Student: Which surface of this Chitinibacter lipocalin-like domain-containing protein does the binder cover?

Tutor: A patch of strands and adjoining loops, mixing aromatic, aliphatic and charged side chains. Every structure and binding outcome here is computed, not measured.

Student: The target is MNSNPFIGAWQLVSGEIAEPGEAIKPYNMNELQSRKVISAQSFSFVTLLRGAFYSAASGGYRFDQTSYTETPALASWGEMNGAEFTFTYRIAGDEWHNERFNAAGERVEYEIWRRVSA

The starting antibody Fv is VH: QVHLEESGGGLVKPGGSLRLSCVASGFTSRPYDLSWIRQAPGKGLEWLSYINPGGRDTSNADSMKGRFTISRDNARSSLYLQVHSLRVEDTAVYYCARDNDGFVVVEEYKEHWGQGTLVTVSS VL: QSALTQPPSASGTPGQRVTISCSGSSSNIDDVDFHWYQQLPGTAPKLLIYSDNKRASGVPDRFSGSRSGTSASLAISGLRSEDEADYYCAAIDYTTFYEVFGTGTKVTVL

Folding the sequences together gives this model.
Amino acid sequence: MNSNPFIGAWQLVSGEIAEPGEAIKPYNMNELQSRKVISAQSFSFVTLLRGAFYSAASGGYRFDQTSYTETPALASWGEMNGAEFTFTYRIAGDEWHNERFNAAGERVEYEIWRRVSA
Amino acid sequence: QVHLEESGGGLVKPGGSLRLSCVASGFTSRPYDLSWIRQAPGKGLEWLSYINPGGRDTSNADSMKGRFTISRDNARSSLYLQVHSLRVEDTAVYYCARDNDGFVVVEEYKEHWGQGTLVTVSS
Amino acid sequence: QSALTQPPSASGTPGQRVTISCSGSSSNIDDVDFHWYQQLPGTAPKLLIYSDNKRASGVPDRFSGSRSGTSASLAISGLRSEDEADYYCAAIDYTTFYEVFGTGTKVTVL
């Protein structure tokens, strides 16, 4: 019997990302808003930057004990062609932490999401 | 690999209009901003305008003063610059460029550039 | 004007070190990173250095960037004839979020 801890709505709290060859840098959370909604089979998100529509995507997802993988079917910025995005995750209470690592084992992406309205 | 290709330049009389286009190709895993930059003959680079991935957040240099309108069509992977009321001083090569990441605005740099399209404004 | 200021030209003989300065008002460059672009004759600009001192993919080690206070510098060590180009610094204006390009430096190899 497996529970699915992802189902629900989530608000982006913080994030950081490194482009290839760059130091990791934080998101400007004063200007960025993102909400993710997860059903049993699907994810979706909408992101605003400075109050304007920035991006959206939806698709399927899968997970195991350590990994969370999204496969966008629709994306507002282009065709994804079946691309998969795999994160190492942990969920503790109302916080969902997603991390992505490069081939050298360095963290290049880290996002914290908080569950909203239960 | 990302490619950008501009088109729509040409010879036009003062007061005329043109629509410049830029087609972006190549896979991208993240949303991206697009920009227009121009370079007058023998002069330096001048940033003109950008547009965010959603098409709703735009910014224009003062030199454009409502004569230039940026837009994008993500279904066609295309960026546009509509230029009106052209003047001789608008004669330039017009480049499109892709920014690296819109979330960290102060870190913007132009990793990918098109080869440019020439606009000549002459009586 | 609010542009980033560069010397209009720099020159050297093959094998020499050439440096190019870039400065603007303290409000433009105090808290932001600098980027550098190379423009070979008749071509589009190409990213050379980003985030003050990081080389773009494929850029030789003889190109380096540095920052001291409100000034940025591009150095070309072991100057070669193919380095003859225009060089532009760039930074974002953090009050308007517009990109500001430097005035440009023509490097000549003698």
């Amino acid at each position: 019997m497996n529970s699915n801890p992802f189902i629900g709505a989530w608000q982006l709290v913080s994030g950081e990302i490194a482009e290839p060859g760059e130091a990791i840098k934080p998101y400007n959370m004063n200007e960025l808003q993102s909400r993710k909604v997860i059903s049993a089979q699907s994810f979706s998100f909408v992101t605003l930057l400075r109050g304007a529509f920035y991006s959206a995507a939806s698709g399927g997802y899968r997970f195991d004990q350590t990994s969370y993988t999204e496969t966008p079917a629709l994306a507002s910025w282009g065709e994804m062609n079946g691309a998969e995005f795999t994160f190492t995750y942990r969920i503790a209470g109302d916080e969902w932490h997603n991390e992505r690592f490069n081939a050298a084992g360095e963290r290049v992406e880290y996002e914290i999401w908080r569950r909203v309205s239960a | 690999q990302v490619h950008l290709e501009e088109s729509g330049g040409g010879l036009v009389k003062p007061g005329g209009s043109l629509r410049l286009s830029c087609v972006a190709s190549g896979f991208t895993s993240r949303p991206y901003d697009l920009s227009w930059i121009r370079q007058a003959p023998g002069k330096g680079l001048e940033w003109l305008s950008y547009i965010n991935p959603g098409g709703r957040d735009t910014s224009n240099a003062d030199s454009m003063k409502g004569r230039f309108t940026i837009s994008r069509d993500n279904a066609r992977s295309s960026l546009y610059l509509q230029v009106h009321s052209l003047r001789v001083e608008d004669t330039a090569v017009y480049y499109c460029a892709r920014d690296n990441d819109g979330f960290v605005v102060v870190e913007e740099y132009k990793e990918h550039w098109g080869q440019g399209t020439l606009v000549t404004v002459s009586s | 004007q609010s542009a980033l200021t560069q010397p209009p030209s720099a020159s050297g003989t093959p094998g020499q070190r050439v440096t190019i300065s870039c400065s603007g008002s303290s409000s433009n460059i105090d808290d932001v990173d600098f980027h550098w672009y190379q423009q070979l004759p008749g071509t589009a600009p190409k990213l050379l250095i980003y985030s003050d001192n990081k080389r773009a993919s494929g850029v030789p080690d003889r190109f380096s960037g540095s920052r001291s206070g409100t000034s940025a510098s591009l150095a070309i060590s072991g100057l070669r004839s193919e380095d003859e180009a225009d060089y532009y610094c760039a930074a974002i204006d953090y009050t308007t979020f517009y990109e500001v390009f430097g005035t440009g430096t023509k490097v000549t190899v003698l």

H: and L: mark its heavy and light chains, numbered sequentially; unprefixed residues are the target's.

In CDR-H3, H:D101 sits near the like-charged E19, and H:E107 forms a salt bridge with K25. Would H:D101K + H:E107P improve our hit?

Tutor: No, a predicted setback, with no reliable pose. Losing the bridge or kinking the loop could be responsible.

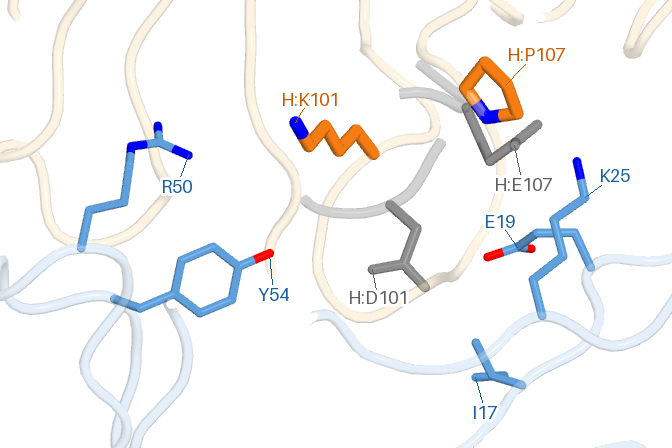
H:D101K + H:E107P overlaid on the parent's pose near E19 and K25, with old side chains gray, new ones orange and target residues blue. In every panel, a dashed line is a polar contact in that particular model; some don't hold up in repeat predictions, and the text doesn't count them.

Student: H:F103 rests against Y27, L32, T47 and Y54. Does H:F103L bind more poorly, as my colleague thinks?

Tutor: No, it is predicted to bind more strongly, and becomes the parent. Leucine trades T47 for L49 and makes a backbone hydrogen bond with N28, while H:V104 gains Y27. The smaller side chain probably lets the loop settle closer.

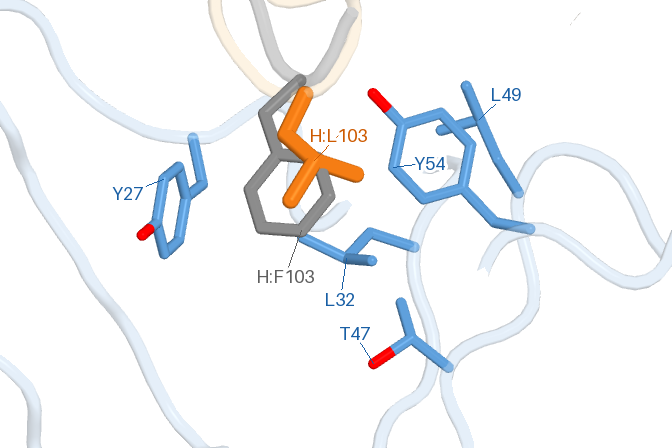
H:F103L among Y27, L32, T47, L49 and Y54.

Student: H:P31, in CDR-H1, touches Y54, S55 and W77. What's the verdict on H:P31S?

Tutor: Unfavorable: far weaker predicted binding, without a convincing pose. Proline likely supplies both nonpolar contact and loop rigidity.

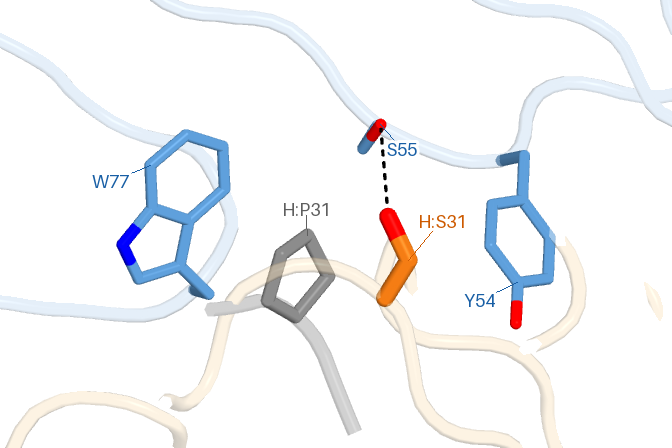
H:P31S beside Y54, S55 and W77.

Student: H:D101 hydrogen-bonds to Y54, both it and H:E111 lie near E19, and H:V106 has no steady partner. Would H:D101N + H:V106D + H:E111V help?

Tutor: Yes, a predicted improvement, and our new parent. The pose shifts, losing CDR-H2 hydrogen bonds to F53 and Y54. H:N101 keeps its Y54 bond and adds a backbone bond to R50, H:D106 makes one to K25, and H:V111 meets E22. Less repulsion from E19 is plausible, though no swap is isolated.

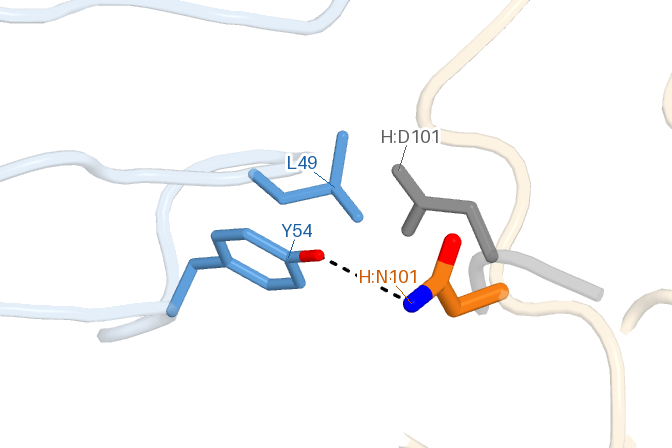
H:D101N near L49 and Y54, with the old binder overlaid on the new pose.

Student: H:T28 grazes W77, M80 and F85; H:R30 touches I17 and bridges to E19; H:N101 bonds to R50 and Y54. Is H:T28S + H:R30K + H:N101R weaker?

Tutor: Yes, in the model. H:S28 brushes E19 and P20, H:K30 keeps its packing but loses the bridge, and H:R101 merely skims L49. The lost polar contacts may explain it.

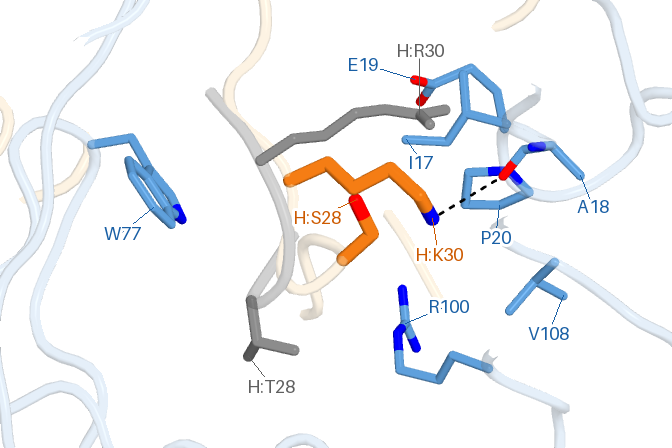
H:R30K and H:T28S near I17, E19, P20 and W77.

Student: H:R98 also bridges to E19, and H:V104 lies along K25, P26 and Y27. Your verdict on H:R98Y + H:V104W?

Tutor: Much weaker predicted binding, and no dependable pose. Tyrosine cannot replace the charge, and tryptophan may crowd the target.

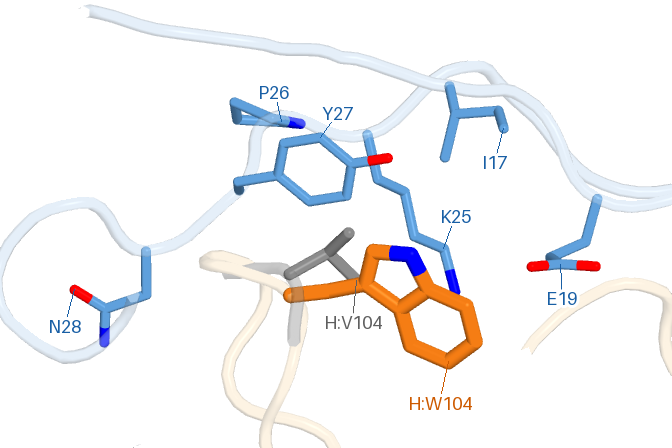
H:V104W beside K25, P26, Y27 and N28.

Student: H:S29 touches F85, H:V105 contacts N28 and pairs backbones with P26, and H:E108 lies near the acidic E22. Would H:S29F + H:V105T + H:E108P be an upgrade?

Tutor: No, a large predicted setback, leaving the pose uncertain. Added bulk, added polarity or a constrained backbone could each contribute.

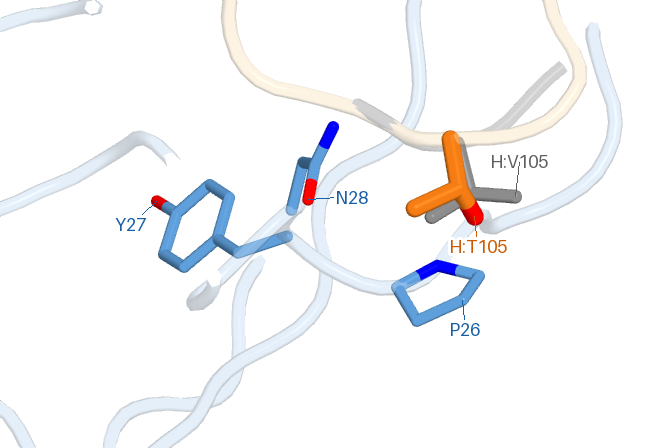
H:V105T next to P26, Y27 and N28.

Student: H:D106 bonds to K25 through its backbone. Is my colleague right that H:D106W binds less well?

Tutor: Yes, far less well by prediction, and no trustworthy pose emerges. Valine was accommodated earlier, so I suspect bulk, alongside the lost negative charge near K25.

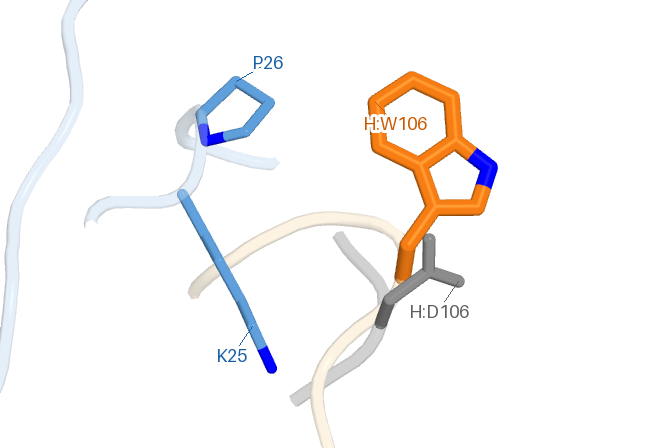
H:D106W by K25 and P26.

Student: And H:P31V + H:D106W, which also alters the contact with Y54, S55 and W77?

Tutor: Unfavorable: predicted binding is far below the parent's, again without a settled pose. Tryptophan alone does that, so we learn little about valine.

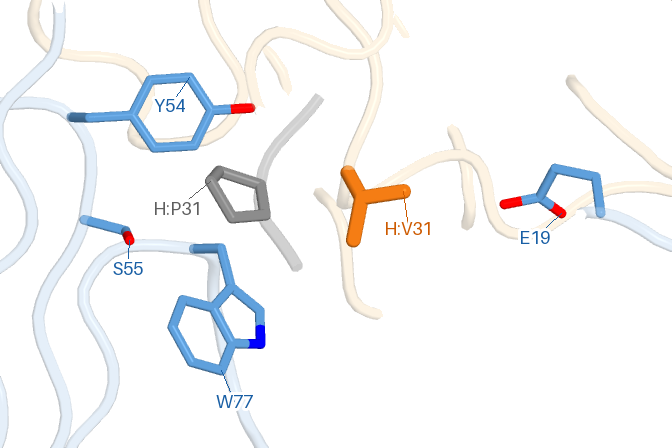
H:P31V near Y54, S55 and W77.

Student: Would H:N101L + H:L103I + L:S57Y improve things? H:N101 bonds to R50 and Y54, H:L103 engages Y27, N28, L32 and Y54, and L:S57, in CDR-L2, grazes G21, E22 and A23.

Tutor: No, the predicted change is lateral, so the parent stays. H:L101 loses those bonds, H:I103 exchanges Y27 for L49, and L:Y57 lies more fully against G21 through A23. Gains and losses may cancel.

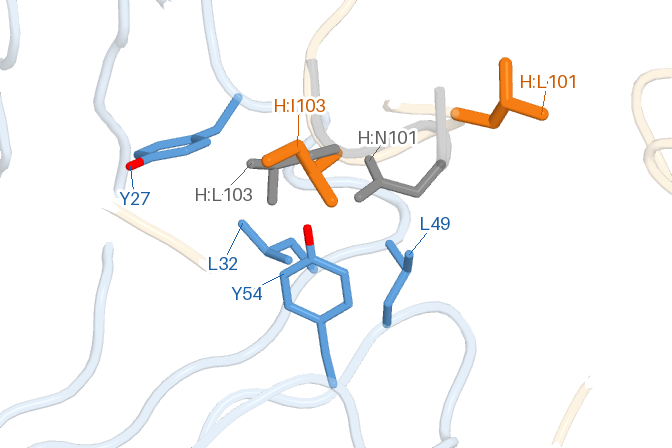
H:L103I and H:N101L among Y27, L32, L49 and Y54.

Student: H:E107 now hardly reaches K25, while H:D106 bonds to it and H:N101 to R50 and Y54. Is H:N101V + H:D106H + H:E107D a poorer binder?

Tutor: Yes, it is expected to be. H:D107 gains a K25 bridge, but H:H106 only brushes K25, H:V101 moves against E19, and H:V105 stops packing against P26. The loop's hold on that strand seems to loosen.

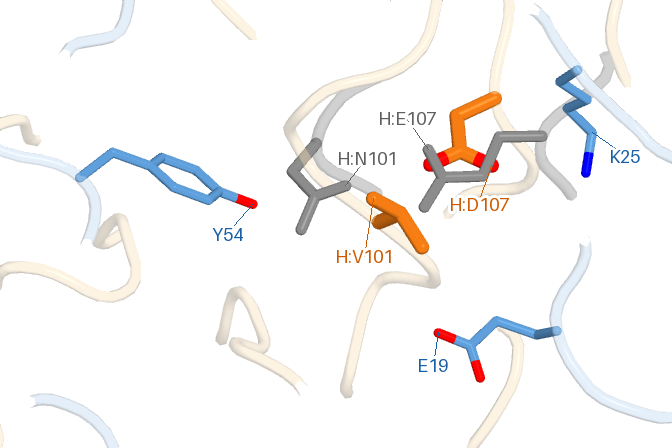
H:N101V and H:E107D near E19, K25 and Y54, with the old binder overlaid on the new pose.

Student: What about H:S29I + H:R30M + H:N101M? The old residues contact F85, then I17 and E19, then R50 and Y54.

Tutor: Unfavorable: a steep predicted drop, with no credible pose. Nonpolar replacements cannot make the E19 bridge or the side-chain bond to Y54, and position 29 may lack room.

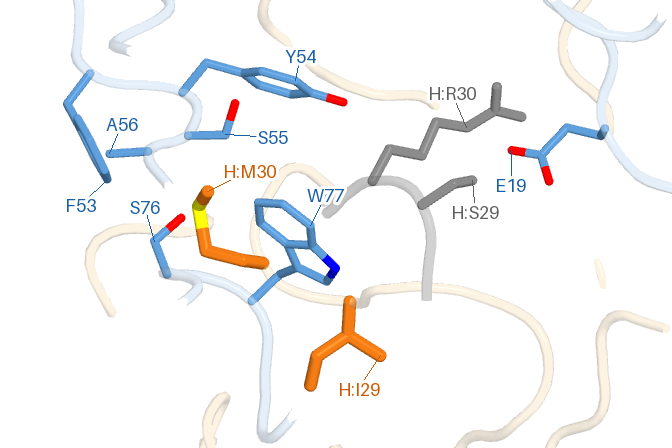
H:R30M and H:S29I overlaid on the parent's pose near E19, Y54 and W77.

Student: H:V111 touches E22, and H:N101 still bonds to R50 and Y54. Would H:N101V + H:V111H be an improvement?

Tutor: No, predicted binding is comparable, and we keep the parent. H:H111 retains E22, while H:V101 keeps the R50 backbone bond and nestles against L49 and Y54. Asparagine appears replaceable, which shifts suspicion for the earlier H:N101V variant toward positions 106 and 107.

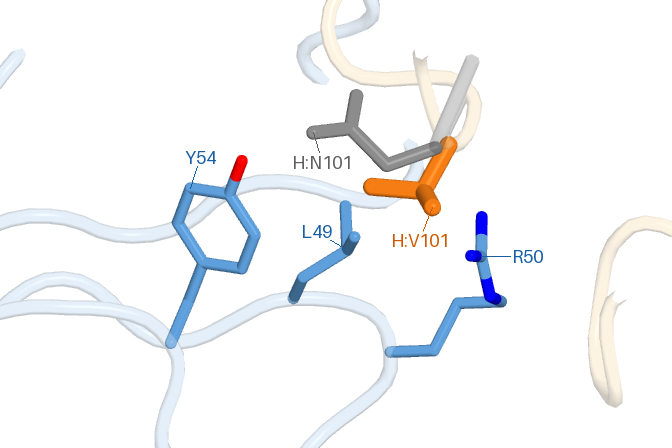
H:N101V beside L49, R50 and Y54.

Student: H:P53, in CDR-H2, only skims Y54, and L:Y94, in CDR-L3, has no steady contact. Does H:P53F + L:Y94I weaken binding?

Tutor: No, predicted binding strengthens, making this the parent. H:F53 covers L49 and Y54. CDR-H1 gains contacts with E19, though H:P31 leaves S55 and W77. L:I94 remains unengaged, so the phenylalanine's hydrophobic packing is the likelier cause, but it is not tested alone.

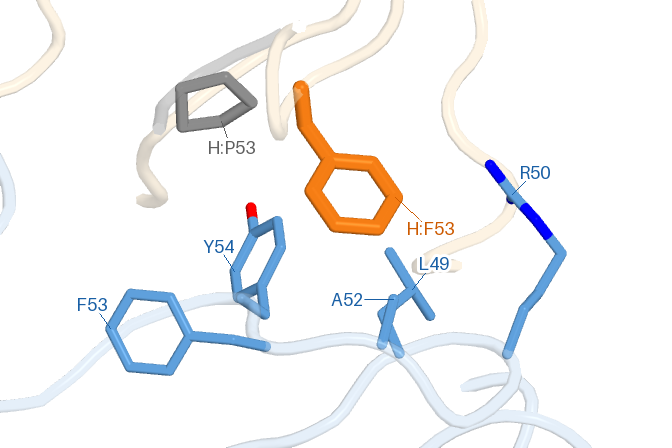
H:P53F near L49, F53 and Y54.

Student: H:P31 now packs against Y54 and bonds to it through the backbone; H:D99 has no lasting contact. The verdict on H:P31S + H:D99G?

Tutor: Unfavorable: weaker predicted binding. H:S31 still touches Y54 but loses the bond, H:F27 leaves E19, and H:V104 leaves Y27. Both swaps may make their loops floppier.

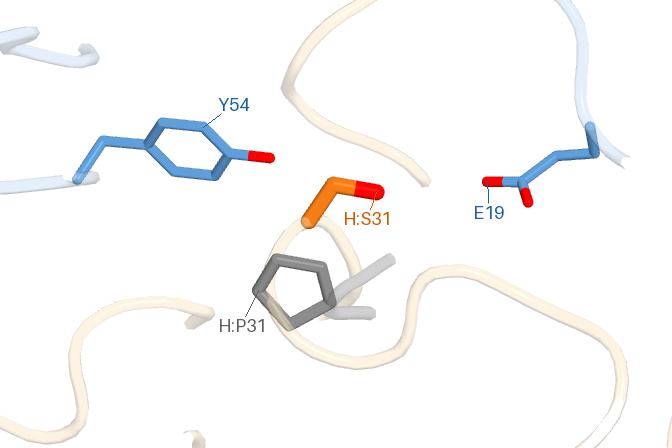
H:P31S near E19 and Y54, with the old binder overlaid on the new pose.

Student: Which design is best overall?

Tutor: The one carrying H:P53F + H:D101N + H:F103L + H:V106D + H:E111V + L:Y94I. It is predicted to bind far better than the start, with moderate confidence in the interface.

Its sequence is VH: QVHLEESGGGLVKPGGSLRLSCVASGFTSRPYDLSWIRQAPGKGLEWLSYINFGGRDTSNADSMKGRFTISRDNARSSLYLQVHSLRVEDTAVYYCARDNNGLVVDEEYKVHWGQGTLVTVSS VL: QSALTQPPSASGTPGQRVTISCSGSSSNIDDVDFHWYQQLPGTAPKLLIYSDNKRASGVPDRFSGSRSGTSASLAISGLRSEDEADYYCAAIDITTFYEVFGTGTKVTVL

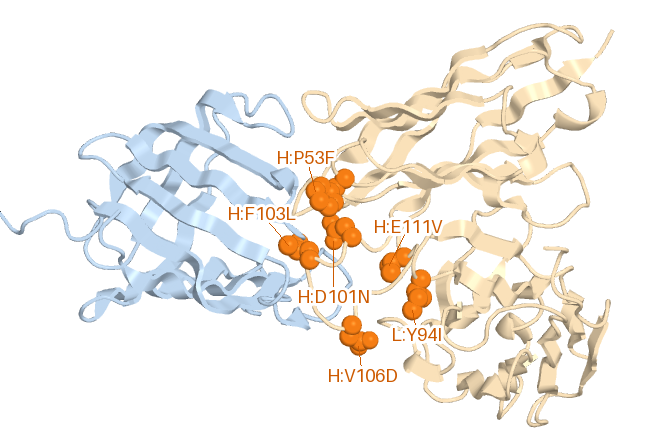
The final complex, with the target pale blue, the binder pale orange and changed side chains as orange spheres.

Student: So what does this target want?

Tutor: The predictions favor hydrophobic cover for Y27, L32, L49 and Y54: leucine at H:103, probably phenylalanine at H:53, and proline at H:31. Valines at H:104 and H:105 follow K25 through N28, secured by the loop's backbone hydrogen bonds. Acidic H:D106 and H:E108 pair with K25, H:R98 pairs with E22, and H:T28 and H:Y32 hydrogen-bond to E19. A modest, uncharged residue seems to suit H:101.

They disfavor serine at H:31 and tryptophan at H:106. Less certainly, since those swaps come in groups, avoid acids facing E19, new prolines in CDR-H3, extra bulk at H:29 or H:104, and losing the arginines at H:30 and H:98.